Fitting a nanobody to a NifU N-terminal domain protein

A binder has to replace the water around its target with something better. Greasy side chains are easy to satisfy, but a backbone group that loses its water needs a new hydrogen-bonding partner at the right distance and angle. Both kinds of chemistry sit close together at this site on a Prevotellaceae protein, the NIF system FeS cluster assembly NifU N-terminal domain-containing protein. All structures and binding effects here are inferred by computation, not observed.

The target sequence is: MNIKVHYEEVANYVEKHYMIRPQLKRIDDKTLEVSCQLGRFIPPMVLQIHIEAMRKDVVCLSYECGTGMAMLIAGAVEHLDNKLPHGIEIKPEDKRINLFPDHVKEIRQIMEYAQLDGIQIHEDGLEILVSLR

The starting nanobody is: DVQLVESGGGVVQPGGSLRLSCVASGYTISILVMGWYRQAPGKEREKVAHIYPDGRTSYADSAKGRFTISRDESKNTVYLQMNSLRPEDTAAYYCRATRLTTFENYWGQGTLVTVSS

Predicted complex (target, then binder):
């Protein structure tokens, strides 16, 4: 079973919650670039996210970013009282992100019957591969 | 903290125009992402327009061509010029701001716009 998520849908979600609209670009099969340009004289804020591992109940990501994006990520982590949202663990010191889908209340019931098989990065979106357990 | 106070709402006939104002305090608007949202009775709150620190703008499809967001940094104020108003534009209009360093959202109290035929 495949779930297709277009980059425009991701951008809409981020804009709704944070009022900034990112641009998403495929770099290769395991690397997604996320960028935001706020003005001609402001250095672009760029984040590259690498898929390191995918297990049935955790997705392990790493990221590379410049100083501007690093400051945004550190501010976001600090704003959440150094506790991460449900199902998200961000380790800025190690530049790692771990996603735990079964820690998200809305997704937990689905994870009783399904597992993540992979993520395919396309030019216009992500394809999430899911199978029954 | 950022405080936002809207004004300029009212009752207008279809085809009319209104300009909403949002005065910000506590922080300069030159480093905020600011925007206008609206909520009609029985509907979810929706984006109308955003203006970014560099002056770029972004509009919902329903607002393109009719509404213009702008700002005056000397008055620390963001505007929404609404032209060619329709009854479906009737809503409470809210000013929103986000500080990029914290991602905290600030909302105004809202101003009512009624377009009656």
């Amino acid at each position: 079973m495949n779930i297709k998520v277009h980059y425009e849908e991701v951008a809409n979600y981020v804009e709704k919650h944070y009022m900034i609209r990112p641009q998403l670009k495929r770099i290769d099969d395991k690397t997604l670039e996320v960028s935001c340009q706020l003005g001609r004289f402001i250095p672009p804020m760029v984040l590259q996210i690498h898929i390191e591992a995918m297990r049935k109940d955790v997705v392990c990501l790493s990221y590379e970013c410049g100083t501007g994006m690093a400051m945004l990520i550190a501010g976001a982590v600090e704003h959440l009282d150094n506790k991460l949202p449900h199902g998200i663990e961000i380790k800025p010191e190690d530049k790692r992100i771990n996603l735990f889908p079964d820690h998200v209340k809305e997704i937990r019931q689905i994870m009783e019957y399904a597992q993540l098989d992979g993520i395919q990065i396309h030019e216009d979106g992500l394809e999430i591969l899911v199978s029954l357990r | 903290d950022v405080q936002l106070v809207e004004s300029g709402g009212g009752v207008v006939q279809p085809g009319g125009s209104l300009r909403l104002s949002c005065v910000a305090s506590g922080y300069t608007i030159s480093i905020l992402v600011m925007g206008w949202y609206r909520q009609a009775p029985g509907k979810e709150r929706e984006k109308v327009a955003h203006i970014y620190p560099d002056g770029r703008t972004s509009y919902a499809d329903s607002a393109k061509g009719r509404f213009t967001i702008s700002r005056d940094e000397s008055k620390n104020t963001v505007y929404l010029q609404m032209n060619s108003l329709r009854p479906e534009d009737t809503a409470a209009y809210y000013c929103r701001a986000t500080r990029l360093t914290t991602f905290e959202n600030y909302w105004g109290q809202g101003t009512l716009v009624t377009v009656s035929s």

Numbering runs sequentially along each chain, without an antibody scheme. On the target, the site takes in a helix ending at Tyr18, the loop that follows, another loop around Leu38, and a helix bearing Leu72 and His79. Every substitution is in the nanobody, and each variant is compared with its parent, the best design so far.

Q: What does F103W do in CDR3?

A: The variant is predicted to bind more tightly and becomes the parent. Phe103 rests against the target's Tyr18 and Ala76, and tryptophan keeps both while reaching Ile20 and Leu80. The larger ring probably covers more of this nonpolar patch, outweighing the contacts that CDR2 loses with the target's Leu38 and Gly39.

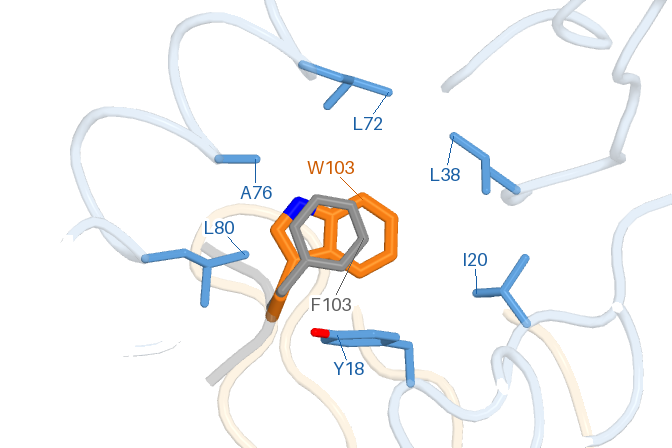
F103W near the target's Tyr18, Ile20, Ala76 and Leu80, with the old side chain gray, the new one orange and target residues blue. These views use one predicted model apiece and draw its polar contacts as dashes; some don't hold up in repeat predictions, and the text doesn't count them.

Q: How does R96M, also in CDR3, fare?

A: Predicted binding is sharply reduced, with no reliable pose, so the parent stays. Arg96 hydrogen-bonds to the backbone of the target's Lys16 and His17 and lies against Met19. Carbonyls at the end of a helix often lack partners, and methionine, though long and flexible, has no donor to offer them.

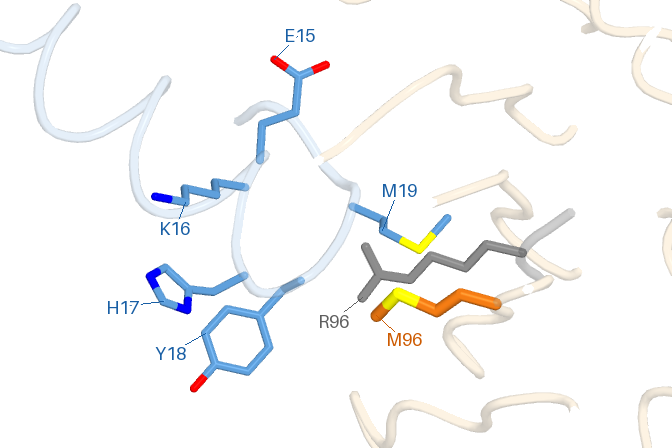
R96M beside the target's Lys16, His17 and Met19.

Q: What about T98F in the same loop?

A: Predicted binding is improved, and Phe98 is carried forward. Threonine touches only the target's Met19, whereas the ring also meets Tyr18. The binder's Trp103 trades Ile20 and Leu80 for contact with His79 and hydrogen bonds to His79 and the Leu72 backbone, while Thr102 leaves His79. The gain may come from both the new ring and this resettling.

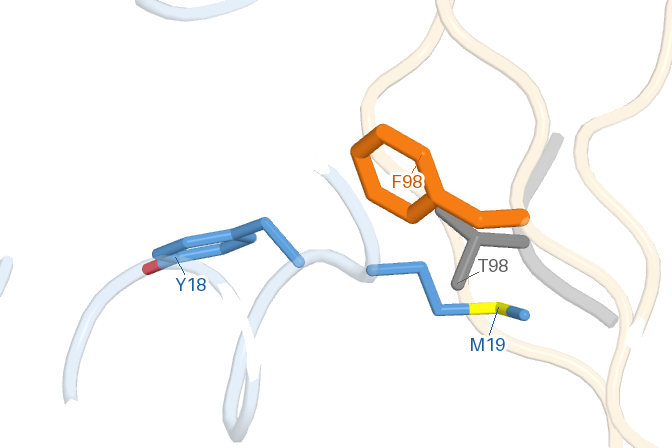
T98F with the target's Tyr18 and Met19.

Q: What happens when A97M and E104D enter CDR3 together?

A: This variant is predicted to bind more weakly and is set aside. Methionine only grazes the target's Met19, as alanine does. The shorter acid at 104 gives up a faint contact with the target's His79, and the backbone of the binder's Trp103 loses its hydrogen bond to that histidine. Either substitution could be responsible.

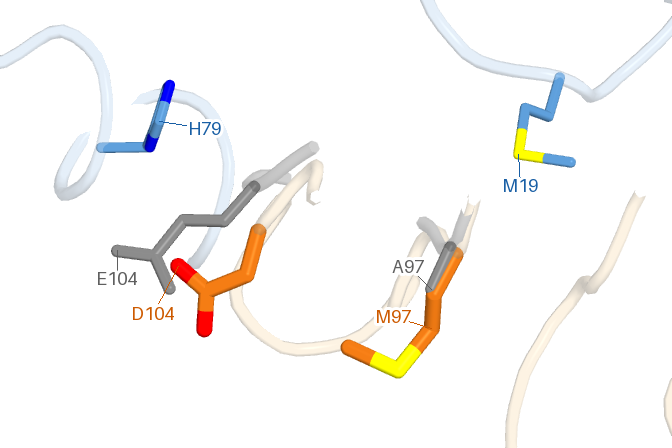
A97M and E104D with the target's Met19 and His79.

Q: Does T101S, which removes a methyl group from CDR3, make a difference?

A: Predicted binding is essentially unchanged, and the parent keeps threonine. Thr101 just brushes the target's Gly75, and serine makes no lasting contact, so the methyl seems to contribute little.

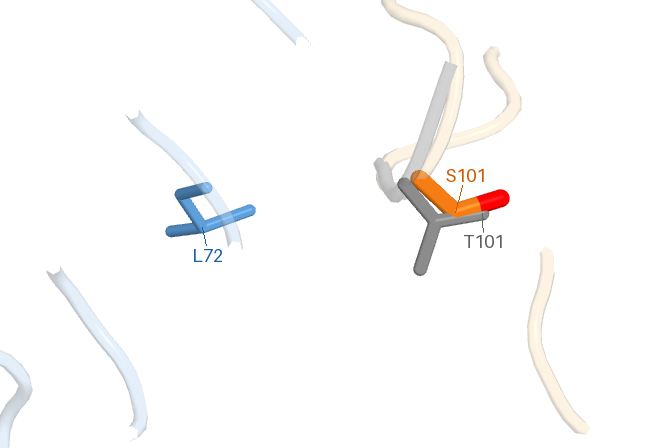
T101S near the target's Leu72.

Q: What comes of pairing Y52R in CDR2 with L100I in CDR3?

A: The pair is predicted to bind far more weakly and is dropped, with no dependable pose. In the parent, Tyr52 hydrogen-bonds to the backbone of the target's Met19, and Leu100 nestles against its Leu38. Arginine brings charge and a different geometry, while isoleucine branches closer to the backbone. Either might spoil the fit.

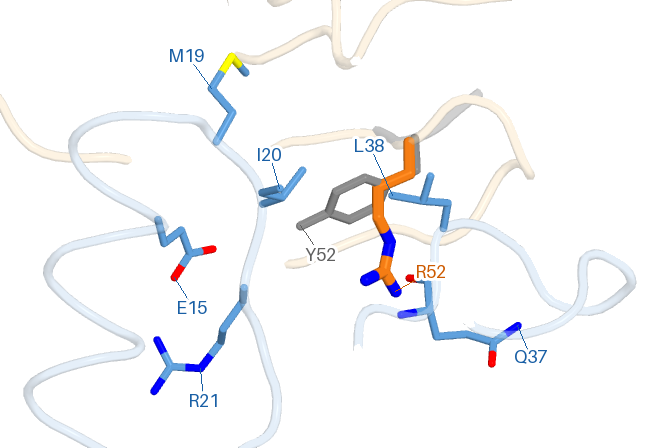
Y52R overlaid on the parent's pose, among the target's Glu15, Met19, Ile20 and Arg21.

Q: What is the effect of F98A?

A: Predicted binding is reduced, so Phe98 remains. Alanine still touches the target's Met19 but misses Tyr18. The binder's Trp103 slips from His79 back to Ile20 and Leu80, Thr102 returns to His79, and Asn105 loses its backbone bond to the target's His17. This resembles the arrangement with threonine, suggesting that the ring at 98 helps position the rest of CDR3.

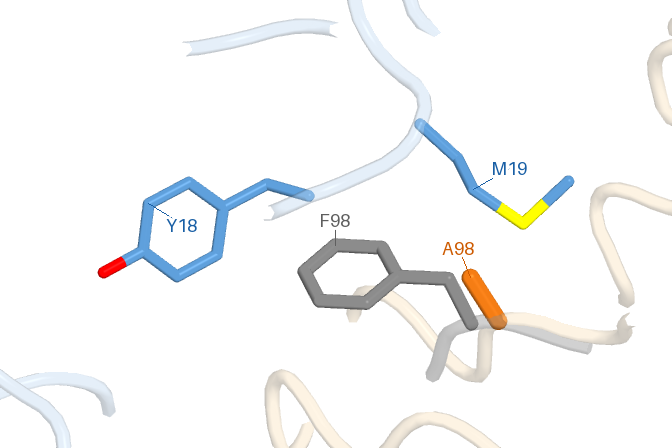
F98A next to the target's Tyr18 and Met19.

Q: And T102D, which adds a negative charge to CDR3?

A: Predicted binding is about the same, and the parent is retained. Thr102 skims the target's Gly75 and His79, and aspartate skims only His79. At the edge of the interface, the charge can probably stay in water.

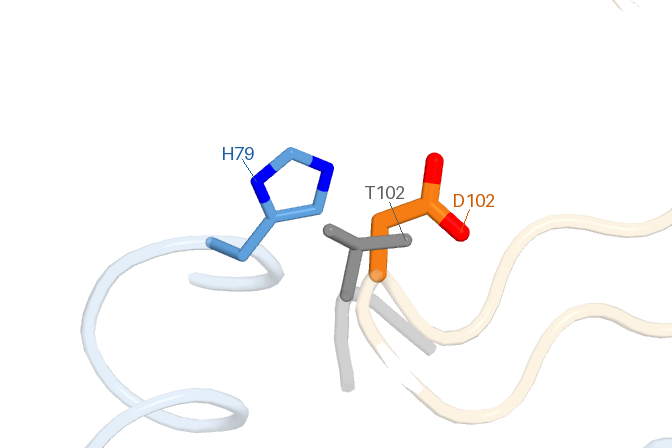
T102D beside the target's His79.

Q: How does R96Y compare with the parent?

A: It is predicted to bind much more weakly and is not kept. No convincing pose emerges. Tyrosine can donate a hydrogen bond, but a hydroxyl on a rigid ring is unlikely to reproduce arginine's hold on the backbone of the target's Lys16 and His17.

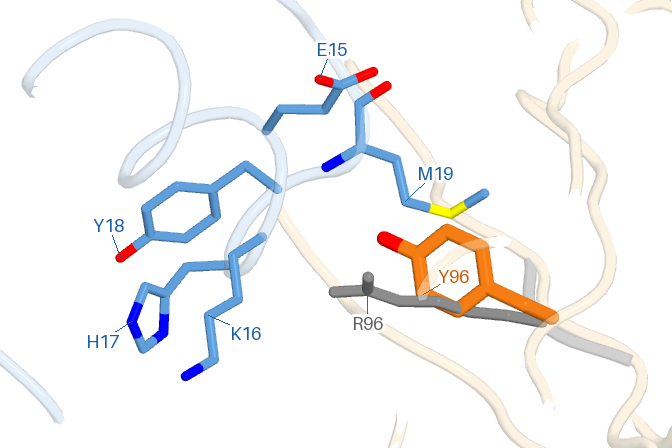
R96Y laid onto the parent's pose by the target's Lys16, His17 and Met19.

Q: What does N105S do near the end of CDR3?

A: Predicted binding is reduced, and asparagine stays. Asn105 hydrogen-bonds to the backbone of the target's His17, which the shorter serine hardly reaches. The binder's His50 and Tyr52 gain hydrogen bonds to the target's Glu15, but these apparently do not make up the loss.

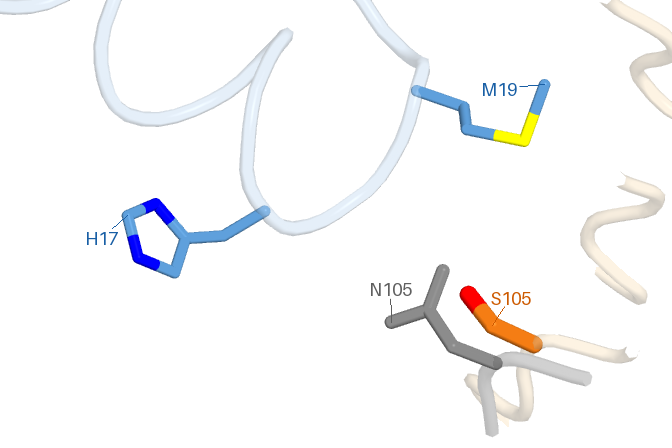
N105S with the target's His17 and Met19.

Q: What follows from I31N in CDR1 together with P53F in CDR2?

A: The variant is predicted to bind more tightly, and both substitutions pass into the new parent. Neither residue at 31 has a steady contact with the target. Pro53 only glances off the target's Leu38, while phenylalanine settles against it. The binder's Asp54 also gains a bond to the target's Phe41 backbone, and Trp103 now leans on Leu72. The new ring is a plausible cause, but neither substitution is tested alone.

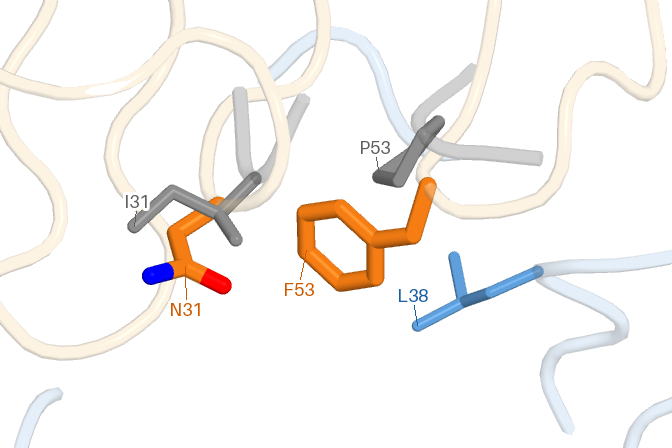
P53F and I31N, shown with the target's Leu38.

Q: How does A97V fare in CDR3?

A: Predicted binding is greatly reduced, no trustworthy pose is found, and alanine is kept. Ala97 scarcely meets the target's Met19, so contacts do not explain this. Nor does size alone, since the earlier Met97 variant still docks. Valine's branch near the backbone might disturb the loop between the binder's Arg96 and Phe98.

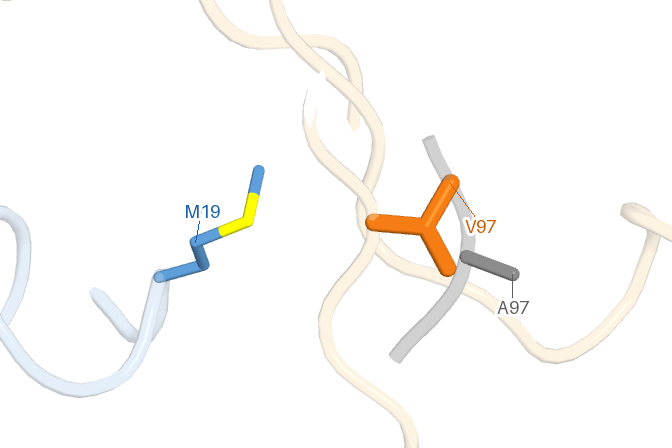
A97V near the target's Met19.

Q: What happens with D54N, an acid-to-amide swap in CDR2?

A: Predicted binding is improved, making this the parent. Asp54 touches the target's Gly39 and Ile42 and hydrogen-bonds to the backbone of Arg40 and Phe41. Asparagine keeps only the Arg40 bond and rests against that residue. Meanwhile the backbone of the binder's Phe53 pairs with the target's backbone at Leu38 and Arg40, and Tyr52 gains contact with Ile20. A neutral amide may cost less to strip of water, letting the loops lie closer.

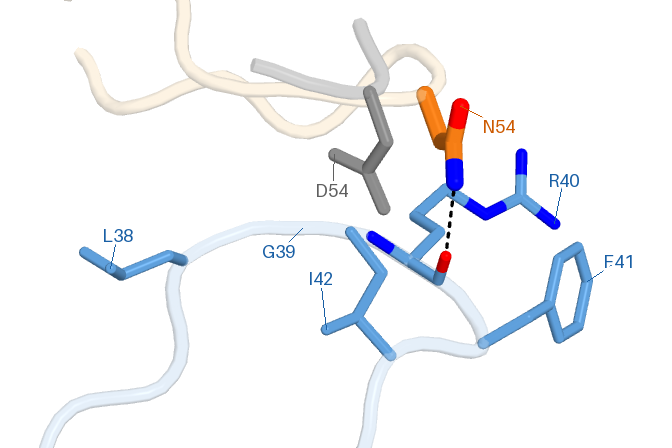
D54N along the target's loop from Leu38 to Ile42.

Q: What about R96W?

A: The variant is predicted to bind far more weakly, cannot be placed with confidence, and is discarded. Tryptophan has an NH donor, but it is fixed in a bulky ring that probably cannot span the backbone of the target's Lys16 and His17 as arginine does.

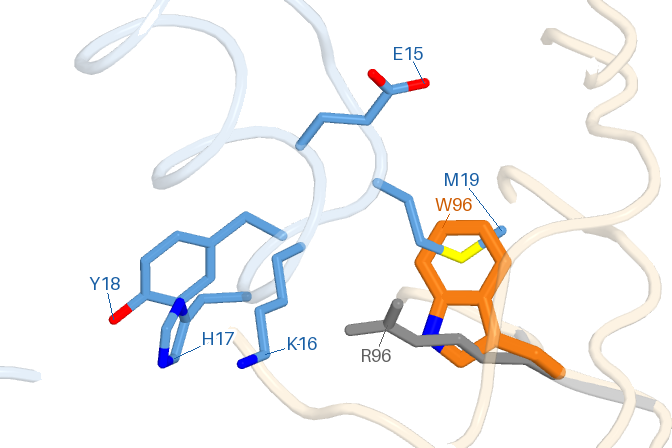
R96W superimposed on the parent's pose, with the target's Lys16, His17 and Met19.

Q: What does N105D, an amide-to-acid swap, do?

A: Predicted binding is severely reduced, with no credible pose, so the parent stands. Asn105 most likely donates its hydrogen bond to the carbonyl of the target's His17. Aspartate has the same reach but cannot donate, and would face that oxygen with a negative charge. Taken with serine, this suggests that both length and a donor matter.

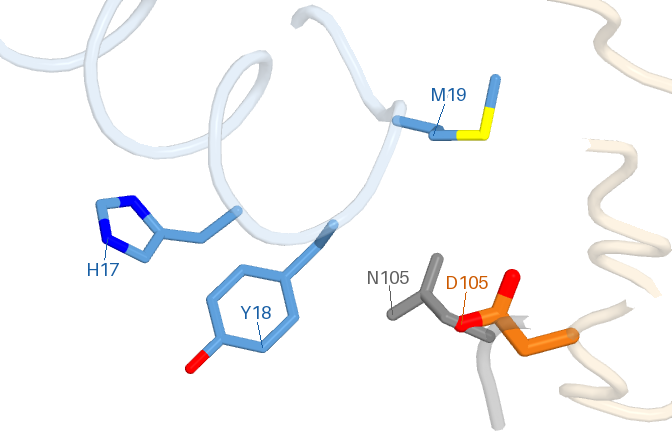
N105D beside the target's His17, Tyr18 and Met19.

Q: How do H50L and N54W fare together in CDR2?

A: They are predicted to bind much more weakly and are left behind, again without a reliable pose. His50 lies against the target's Glu15 and Met19 and hydrogen-bonds to the Met19 backbone, which leucine's side chain cannot do. Tryptophan may crowd the spot where Asn54 meets the target's Arg40. Their separate effects are unknown.

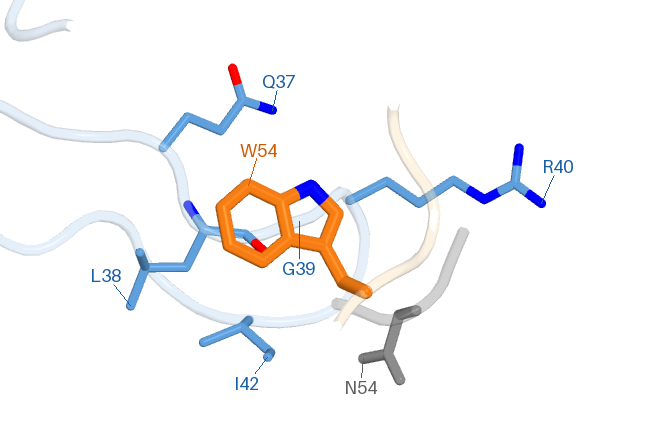
N54W by the target's Leu38, Gly39, Arg40 and Ile42.

Q: And H50G combined with G55E?

A: Predicted binding is drastically reduced, no pose is convincing, and the parent is kept. Glycine at 50 removes the side chain that meets the target's Glu15 and Met19. Gly55 has only a slight contact with the target's Arg40, but glutamate could strain this CDR2 turn. Both variants that replace His50 fare badly, though each carries a second substitution.

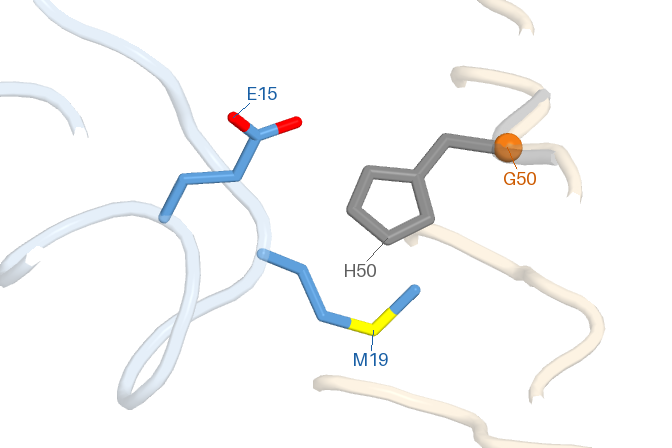
H50G set onto the parent's pose, near the target's Glu15 and Met19.

Q: What is the result of R96H?

A: This variant is predicted to bind far more weakly, and arginine stays. The model finds no dependable pose. Histidine is shorter and usually neutral, so it probably cannot replace the bonds to the target's Lys16 and His17 backbone. Like methionine, tyrosine and tryptophan, it lacks arginine's long, charged, multiple-donor side chain.

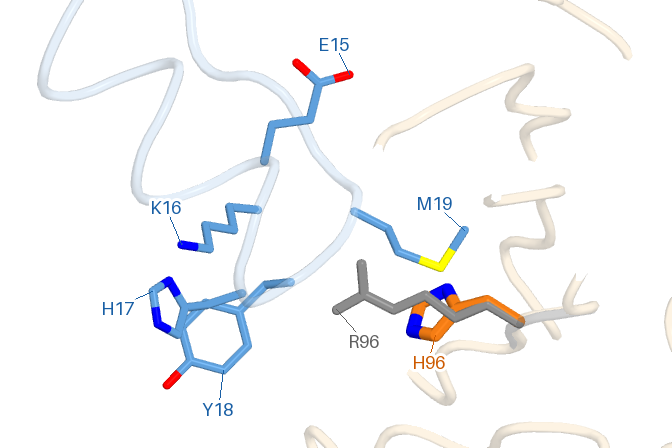
R96H overlaid on the parent's pose at the target's Lys16, His17 and Met19.

The best design overall carries I31N, P53F, D54N, T98F and F103W. It is predicted to bind much more tightly than the starting nanobody, although confidence in its modelled interface is only moderate.

Its sequence is: DVQLVESGGGVVQPGGSLRLSCVASGYTISNLVMGWYRQAPGKEREKVAHIYFNGRTSYADSAKGRFTISRDESKNTVYLQMNSLRPEDTAAYYCRAFRLTTWENYWGQGTLVTVSS

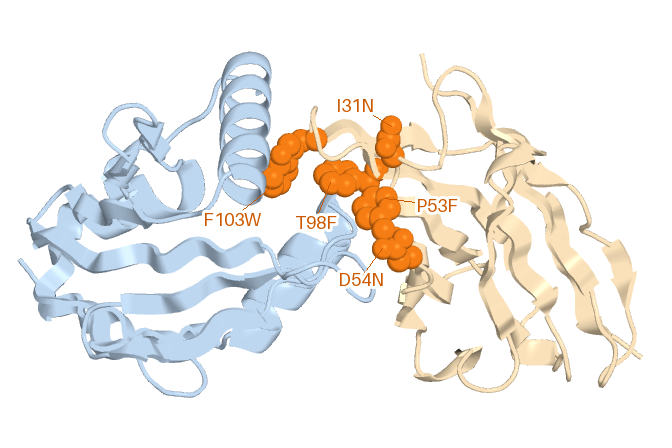
The final complex, with the target pale blue, the binder pale orange and side chains that differ from the start as orange spheres.

For this target, the predictions favor well-placed donors at the helix end: the binder's Arg96 for the backbone of Lys16 and His17, and Asn105 for that of His17. Beside them they favor large aromatics, with Phe98 over the target's Tyr18 and Met19, and Trp103 between Tyr18 and the Leu72 helix.

In CDR2, the favored design has His50 and Tyr52 bonding to the target's Met19 backbone and Phe53 against Leu38, though these are tested only in paired substitutions. At 54, a neutral amide is preferred to an acid. The binder's Lys47 also forms a salt bridge with the target's Glu15, but its contribution is untested.

Positions 101 and 102 tolerate the small polar changes tried. The predictions argue against replacing Arg96, shortening Asn105 or making it acidic, shrinking Phe98, or putting valine at 97.